# Fitting a minibinder to an acidic face of ClpS

A protein surface that mixes carboxylates with hydrophobic side chains poses a chemical problem. Covering the nonpolar groups releases water favorably, but burying the neighboring charges costs energy unless they find new partners. The target here, a bacterial protein containing the core domain of the adaptor ClpS, presents such a surface where a glutamate-rich helix lies beside a small sheet.

Target sequence: MSAPGVLDRPDLDDGKTGRGDHVVVVYDNDANTVDEVMDILILATECSVEEAEMETWEVDNLGKSVVHQADQERCEEVAEIIRTIGIKVEVRQE

Starting minibinder, 64 residues: QQEINEILILRIKRKMIRYFRETGNARIAYYMAREEMGIKNPKLIKLMKMWLKFLREIRARERQ

This is the structural model for those sequences.
Amino acid sequence: MSAPGVLDRPDLDDGKTGRGDHVVVVYDNDANTVDEVMDILILATECSVEEAEMETWEVDNLGKSVVHQADQERCEEVAEIIRTIGIKVEVRQE
Amino acid sequence: QQEINEILILRIKRKMIRYFRETGNARIAYYMAREEMGIKNPKLIKLMKMWLKFLREIRARERQ
Repeated sequence: MSAPGVLDRPDLDDGKTGRGDHVVVVYDNDANTVDEVMDILILATECSVEEAEMETWEVDNLGKSVVHQADQERCEEVAEIIRTIGIKVEVRQE
Repeated sequence: QQEINEILILRIKRKMIRYFRETGNARIAYYMAREEMGIKNPKLIKLMKMWLKFLREIRARERQ
């Protein structure tokens, strides 16, 4: 049994960037509110509120936003969750 | 000129947001992320400056 008395610093990355060569891209539509988009991004990608706010702003003002990076299977799962609010979502390979 | 891809864009965005959360300052976050990742491509710099403007707006709302 390990002795966890000495803590290594947790991995401090800046989001849910994982391994893989696929990304999830979300596109603007006129049907969803800012709050709906923010909430689904936080749920699906487990990002910070600040990232969700920025990505929602990008969708509204730039027409699209890249919101997740992972392998294909995980990106497809994320995209299906986001798609439940009726917004256009793609999974792309880089 | 290096080709821009969506993974690179996401990594830059997340680095900038991390520095913003750590320092509380959008301008500092912009320069730290730009320097750390060696961003020189004008299209990426333009995008980072848009993010800088957005982060300043978030900070201003928090100070009300």

All structures and binding effects described here come from computation, not from measurement. Each round makes one or more replacements in the parent sequence, meaning the best design so far, and only a variant that improves on it becomes the next parent.

## Round 1: W51N

Predicted affinity for the W51N variant goes down. In the binder's third helix, W51 rests against target M54 and hydrogen-bonds to target E58. Asparagine keeps the methionine contact but loses the hydrogen bond, probably because it is too short. The parent sequence keeps W51.

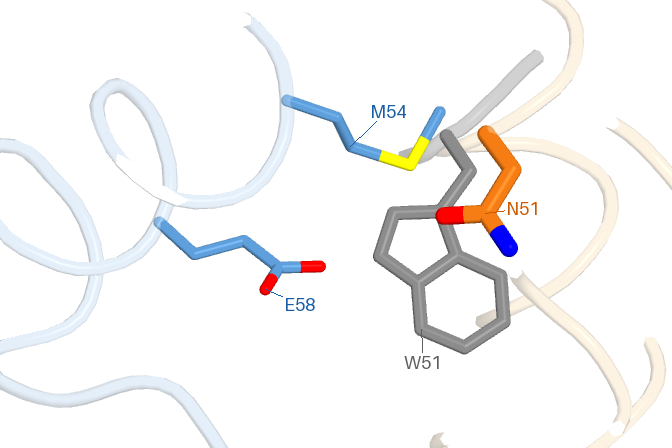
W51N is shown with the old side chain in gray, the new one in orange, and target M54 and E58 in blue. Here and below, any dashes link polar atoms that lie close in one sampled model; the description keeps to bonds found in a majority of the models.

## Round 2: F54V

In the F54V variant, predicted recognition of the target is better. Binder F54, in the third helix, lies against target E53, M54 and W57. Valine retains the hydrophobic partners and leaves E53, while binder K13 loses a hydrogen bond to target S65. These losses do not explain the gain, though a smaller side chain may fit more easily. F54V enters the parent sequence.

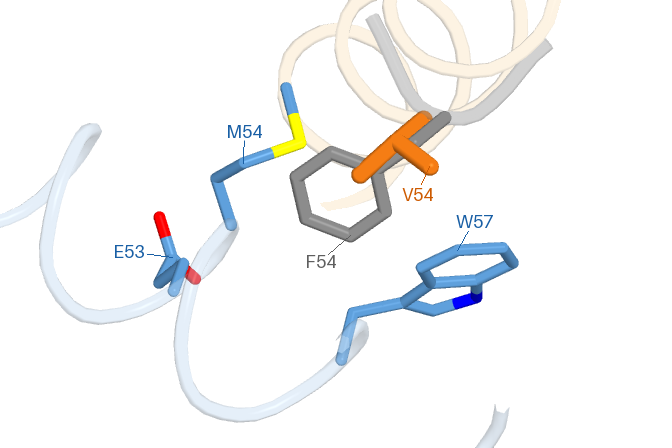
F54V is shown with target E53, M54 and W57.

## Round 3: E6A, L10V, E36L

If you make E6A, L10V and E36L, modelled binding stays about level. In the first helix, A6 gives up the salt bridge to target R92, and V10 touches only V66 of the target strand that leucine covers from V66 to Q69. Binder position 36, in the second helix, makes no lasting contact either way. The lost interactions seem dispensable, unless the replacements offset one another. None is kept.

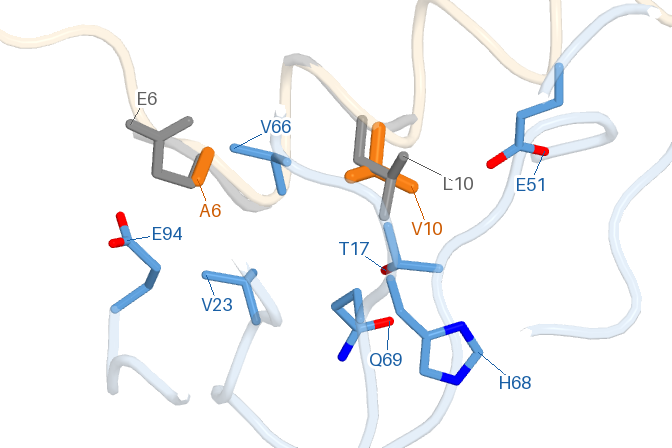
E6A and L10V are shown with target V23, V66, H68, Q69 and E94.

## Round 4: N5H, R14E, R21W

Together, N5H, R14E and R21W make predicted binding much weaker. First-helix R14 normally pairs with target E51 and hydrogen-bonds to the backbone of target V67. Glutamate pairs with target R19 instead, and the binder shifts. Binder W21 cannot keep arginine's salt bridge to target E50, while loop position 5 remains peripheral. Removing positive charges beside the acidic helix is the likely cost.

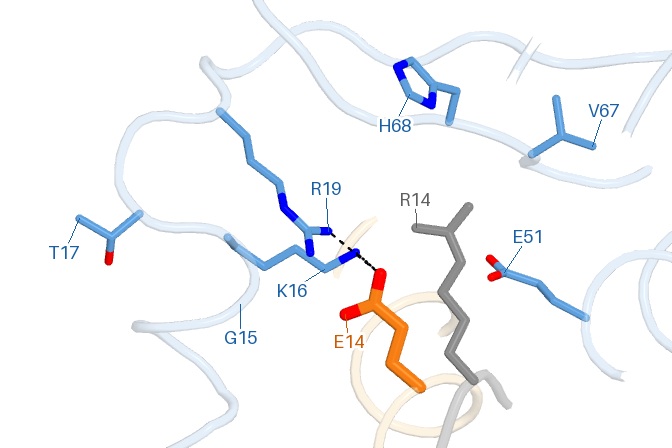
R14E is shown with target R19, E51 and V67.

## Round 5: W51N

Predicted affinity falls when W51N is made in the parent sequence that now carries V54. The hydrogen bond to target E58 again disappears. Binder K13 regains its bond to target S65 and binder R18 reaches target D13, but these apparently cannot compensate. Tryptophan is thus preferred in both backgrounds.

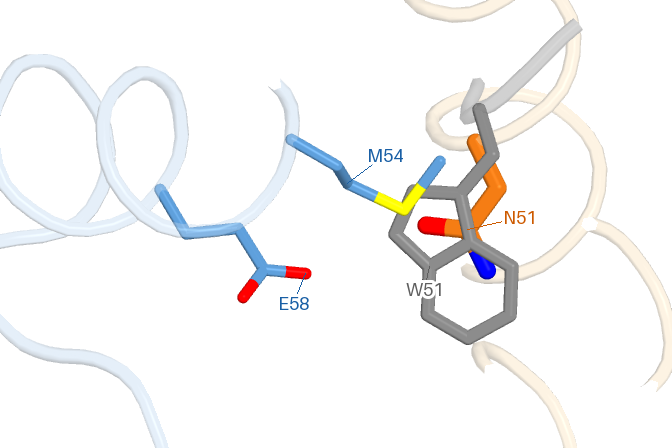
W51N is shown beside target M54 and E58.

## Round 6: L10W

In the L10W variant, computed recognition is essentially intact. Tryptophan keeps leucine's strand contacts, reaches target T17 and G18, and hydrogen-bonds to target E51 and the V67 backbone. However, the binder moves, and its R14 no longer lies against target E51. Gains and losses may cancel, and L10 stays.

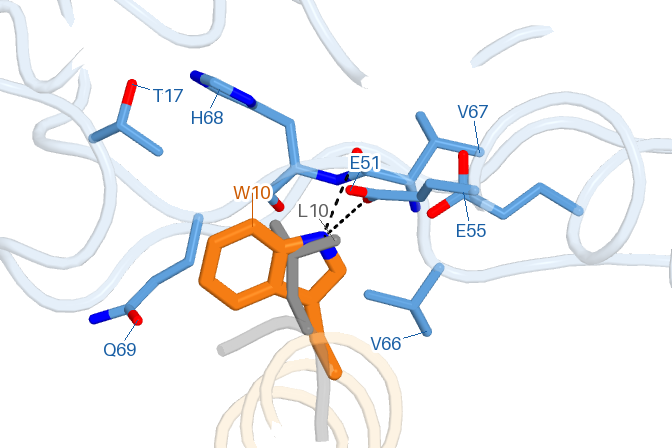
L10W is shown with target T17, E51 and V66 through Q69.

## Round 7: N5D, R14K, L55P

If you make N5D, R14K and L55P, expected binding drops sharply. Binder K14 preserves the salt bridge to target E51 but not the bond to the V67 backbone, and binder D5 brings a negative charge near target E94. Proline at 55 gives up leucine's contact with target M54 and may distort the third helix. The binder shifts, separating its R61 from target E53. Any of these changes could contribute.

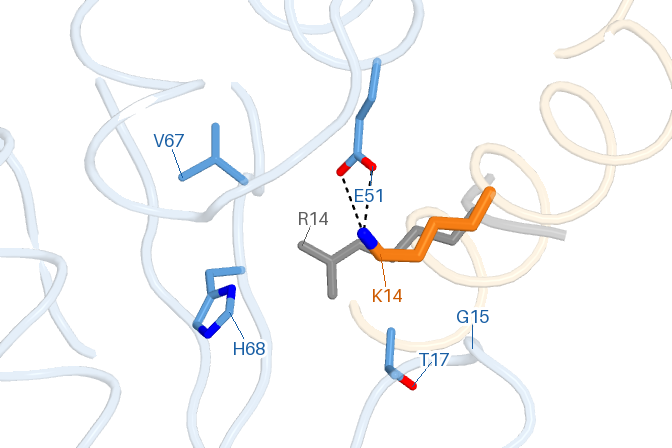
R14K is shown with target E51, V67 and H68.

## Round 8: R14D, L55Y, E62A

R14D, L55Y and E62A make predicted binding far weaker, and no reliable bound structure emerges. Aspartate would confront target E51 with a like charge, and tyrosine may crowd target M54. Removing binder E62 should ease repulsion from target E50, but any such benefit is hidden.

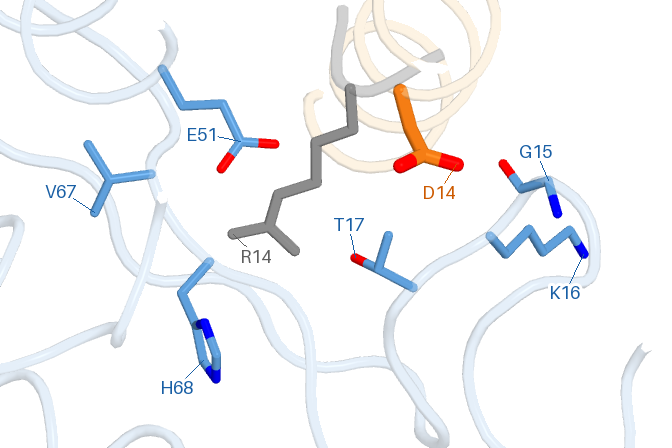
R14D is shown with target T17, E51 and V67.

## Round 9: N5T, M50K, W51E

Predicted affinity for the variant with N5T, M50K and W51E falls steeply, and its placement is uncertain. In the parent sequence, N5 only grazes target E94, whereas M50 covers target W57 and L62. Exchanging the hydrogen-bond donor of binder W51 for an acid beside target E58 is plausibly harmful, although its share cannot be separated.

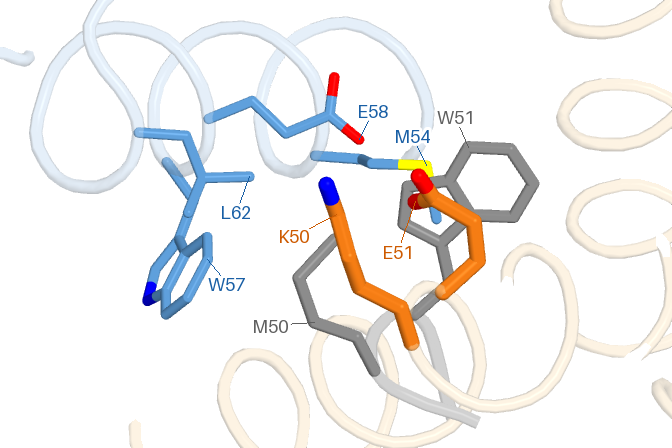
W51E and M50K are shown with target M54, W57, E58 and L62.

## Round 10: K13L, R14E, R18K

With K13L, R14E and R18K, modelled recognition is much poorer, and the complex cannot be predicted with confidence. Binder K13 and R14 ordinarily pair with target E55, E58 and E51, while binder R18 only brushes the target. Neutralizing one charge and reversing its neighbor probably leaves those glutamates without partners.

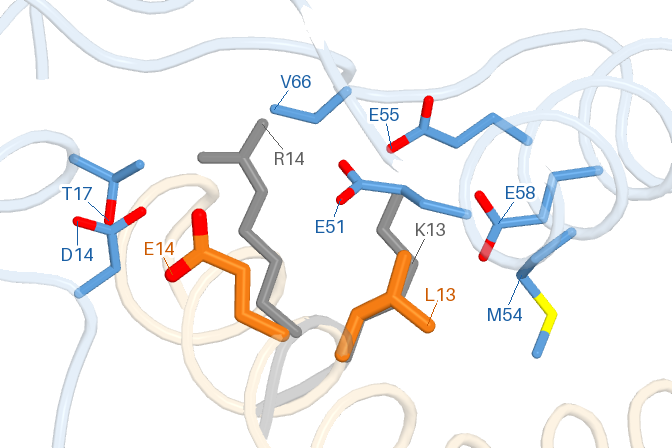
K13L and R14E, overlaid on the parent's bound position, are shown with target E51, E55 and E58.

## Round 11: R11L

If you make R11L, predicted binding hardly moves. This first-helix arginine merely skims target D13 and G18. Leucine settles against target L12, while binder M50 loses touch with target L62. Position 11 appears to be a tolerant edge site, and the parent sequence is retained.

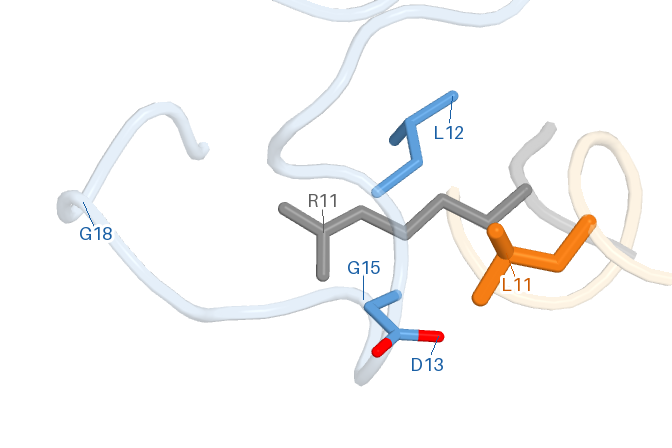
R11L is shown with target L12, D13, G15 and G18.

## Round 12: E6R, R14N, R61N

E6R, R14N and R61N make computed binding much weaker. Binder R6 gains a salt bridge to target E94 but sits near the positive target residues K64 and R92. The asparagines at 14 and 61 lose the salt bridges to target E51 and E53, respectively. The result suggests that charges must match locally, even on a largely acidic target.

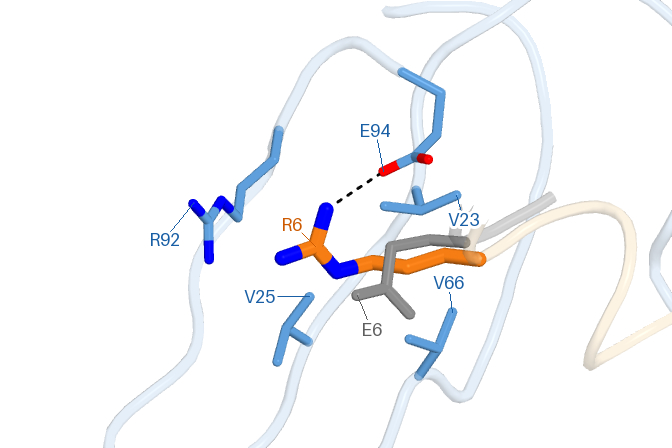
E6R is shown with target V23, V66, R92 and E94.

## Round 13: I17T

Predicted affinity for the I17T variant goes down. From the first helix, I17 contacts target E50, E51 and M54. The smaller, more polar threonine still meets the glutamates but misses the methionine, so lost hydrophobic burial is the likely cause.

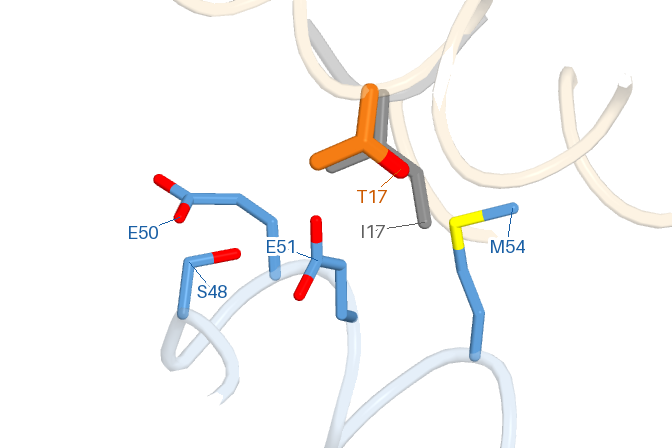
I17T is shown with target E50, E51 and M54.

## Round 14: F20H

In the F20H variant, predicted recognition is far poorer. The ring of F20, in the first helix, lies against target E50. Histidine hydrogen-bonds to that glutamate instead, and binder R21 loses its salt bridge to it. A new polar contact may therefore displace a more valuable arrangement.

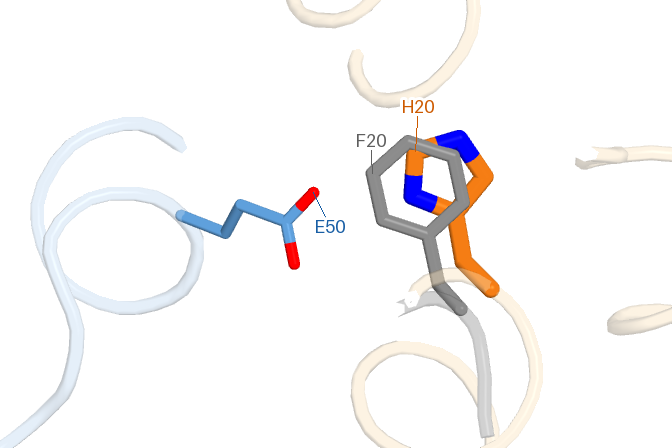
F20H is shown with target E50.

## Round 15: L10K

If you make L10K, modelled binding goes down. Lysine abandons most of the target strand, keeping H68, and pairs with target E51 and E55. Binder K13 meanwhile loses its hold on target E55. The added charge seems to compete for an existing partner while sacrificing nonpolar contact.

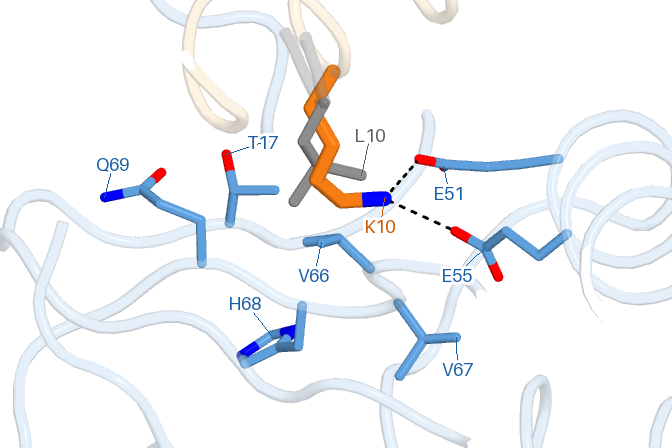
L10K is shown with target E51, E55 and V66 through Q69.

## Round 16: G38Y, L55R, R61I

G38Y, L55R and R61I make expected binding much weaker, leaving no trustworthy bound model. Arginine would put a charge against target M54, and isoleucine cannot maintain the salt bridge to target E53. Binder G38 has no stable target contact, but its loop may need glycine's flexibility. The causes remain entangled.

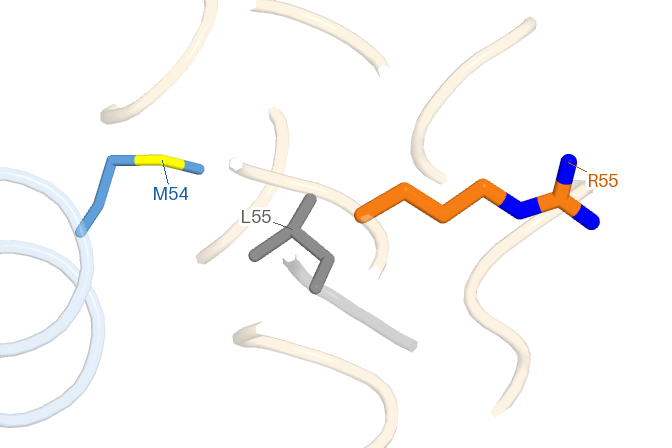
L55R, overlaid on the parent's bound position, is shown with target M54.

## Round 17: E6D, M50E, I58L

Predicted affinity for the variant with E6D, M50E and I58L goes up. In the third helix, L58 adds target V49 to isoleucine's contacts with target E50 and E53. Binder E50 stays against target W57 but loses methionine's contact with L62. Binder D6 keeps the salt bridge to target R92, although it loses a backbone hydrogen bond to target E94 and lies near that residue's charge.

Elsewhere, binder E62 no longer sits close to target E50. Reduced repulsion and the new hydrophobic contact could explain the gain, but no replacement can be credited alone. All three enter the parent sequence.

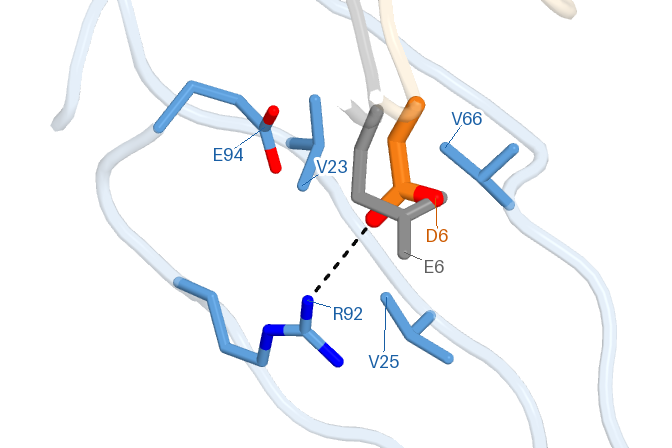
E6D is shown with target V23, V66, R92 and E94.

## Round 18: R11N, K13R, K15R

With R11N, K13R and K15R, computed recognition is about the same. Binder R13 keeps lysine's salt bridges to target E55 and E58, adding another to E51 and a hydrogen bond to the V66 backbone. Binder positions 11 and 15 lose only glancing contacts. The richer network brings no clear benefit, perhaps because burying polar groups has its own cost, and the parent sequence stands.

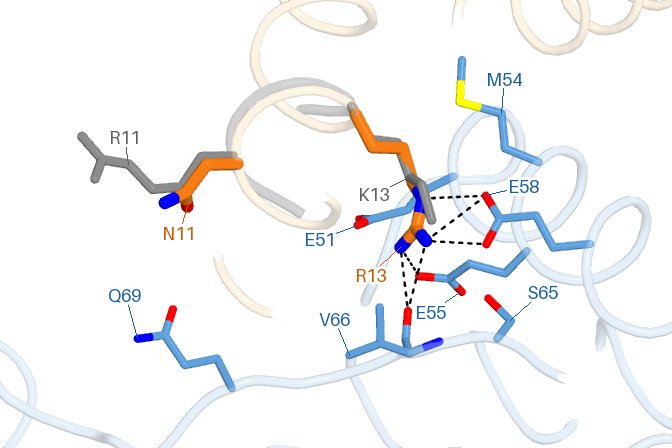
K13R and R11N are shown with target E51, E55, E58 and V66.

## The resulting design

The best design carries E6D, M50E, F54V and I58L. It is predicted to bind far better than the starting design, and its interface is modelled with confidence.

Final sequence: QQEINDILILRIKRKMIRYFRETGNARIAYYMAREEMGIKNPKLIKLMKEWLKVLRELRARERQ

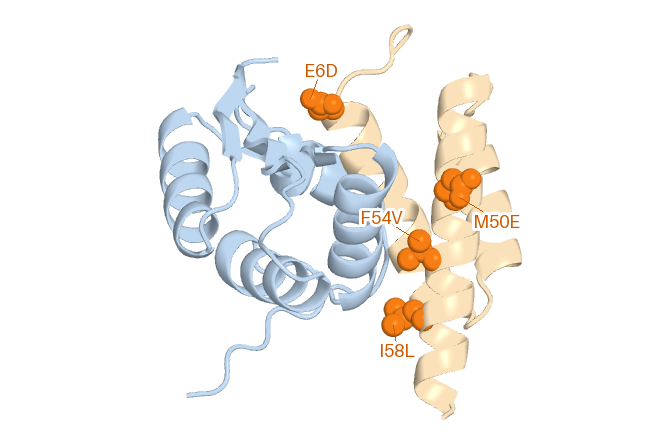
The whole complex is shown with the target in pale blue, the binder in pale orange, and side chains changed from the start as orange spheres.

## What this target wants from a binder

The predictions favor a first helix that presents long, basic side chains to the target's glutamates: lysine or arginine at 13 for E55 and E58, arginine at 14 for E51, and arginine at 21 for E50. Binder R61 extends this pairing to target E53. Every variant lacking R14 fares much worse, although none of these charged positions is tested alone.

They also favor nonpolar bulk among the charges. Single replacements support binder I17 against target M54, F20 against target E50, and W51 spanning target M54 and E58, along with valine over phenylalanine at binder position 54. Leucine suits binder positions 55 and 58, on the evidence of combined changes. Along the target's sheet, binder position 10 accepts hydrophobic residues of several sizes, and an acid at binder position 6 complements target R92 without appearing essential.

The changes to avoid, according to the predictions, are acids facing the target's central glutamates, lysine at binder position 10, and smaller polar residues at binder positions 17, 20 and 51. A new hydrogen bond or salt bridge should always be weighed against the contacts it displaces.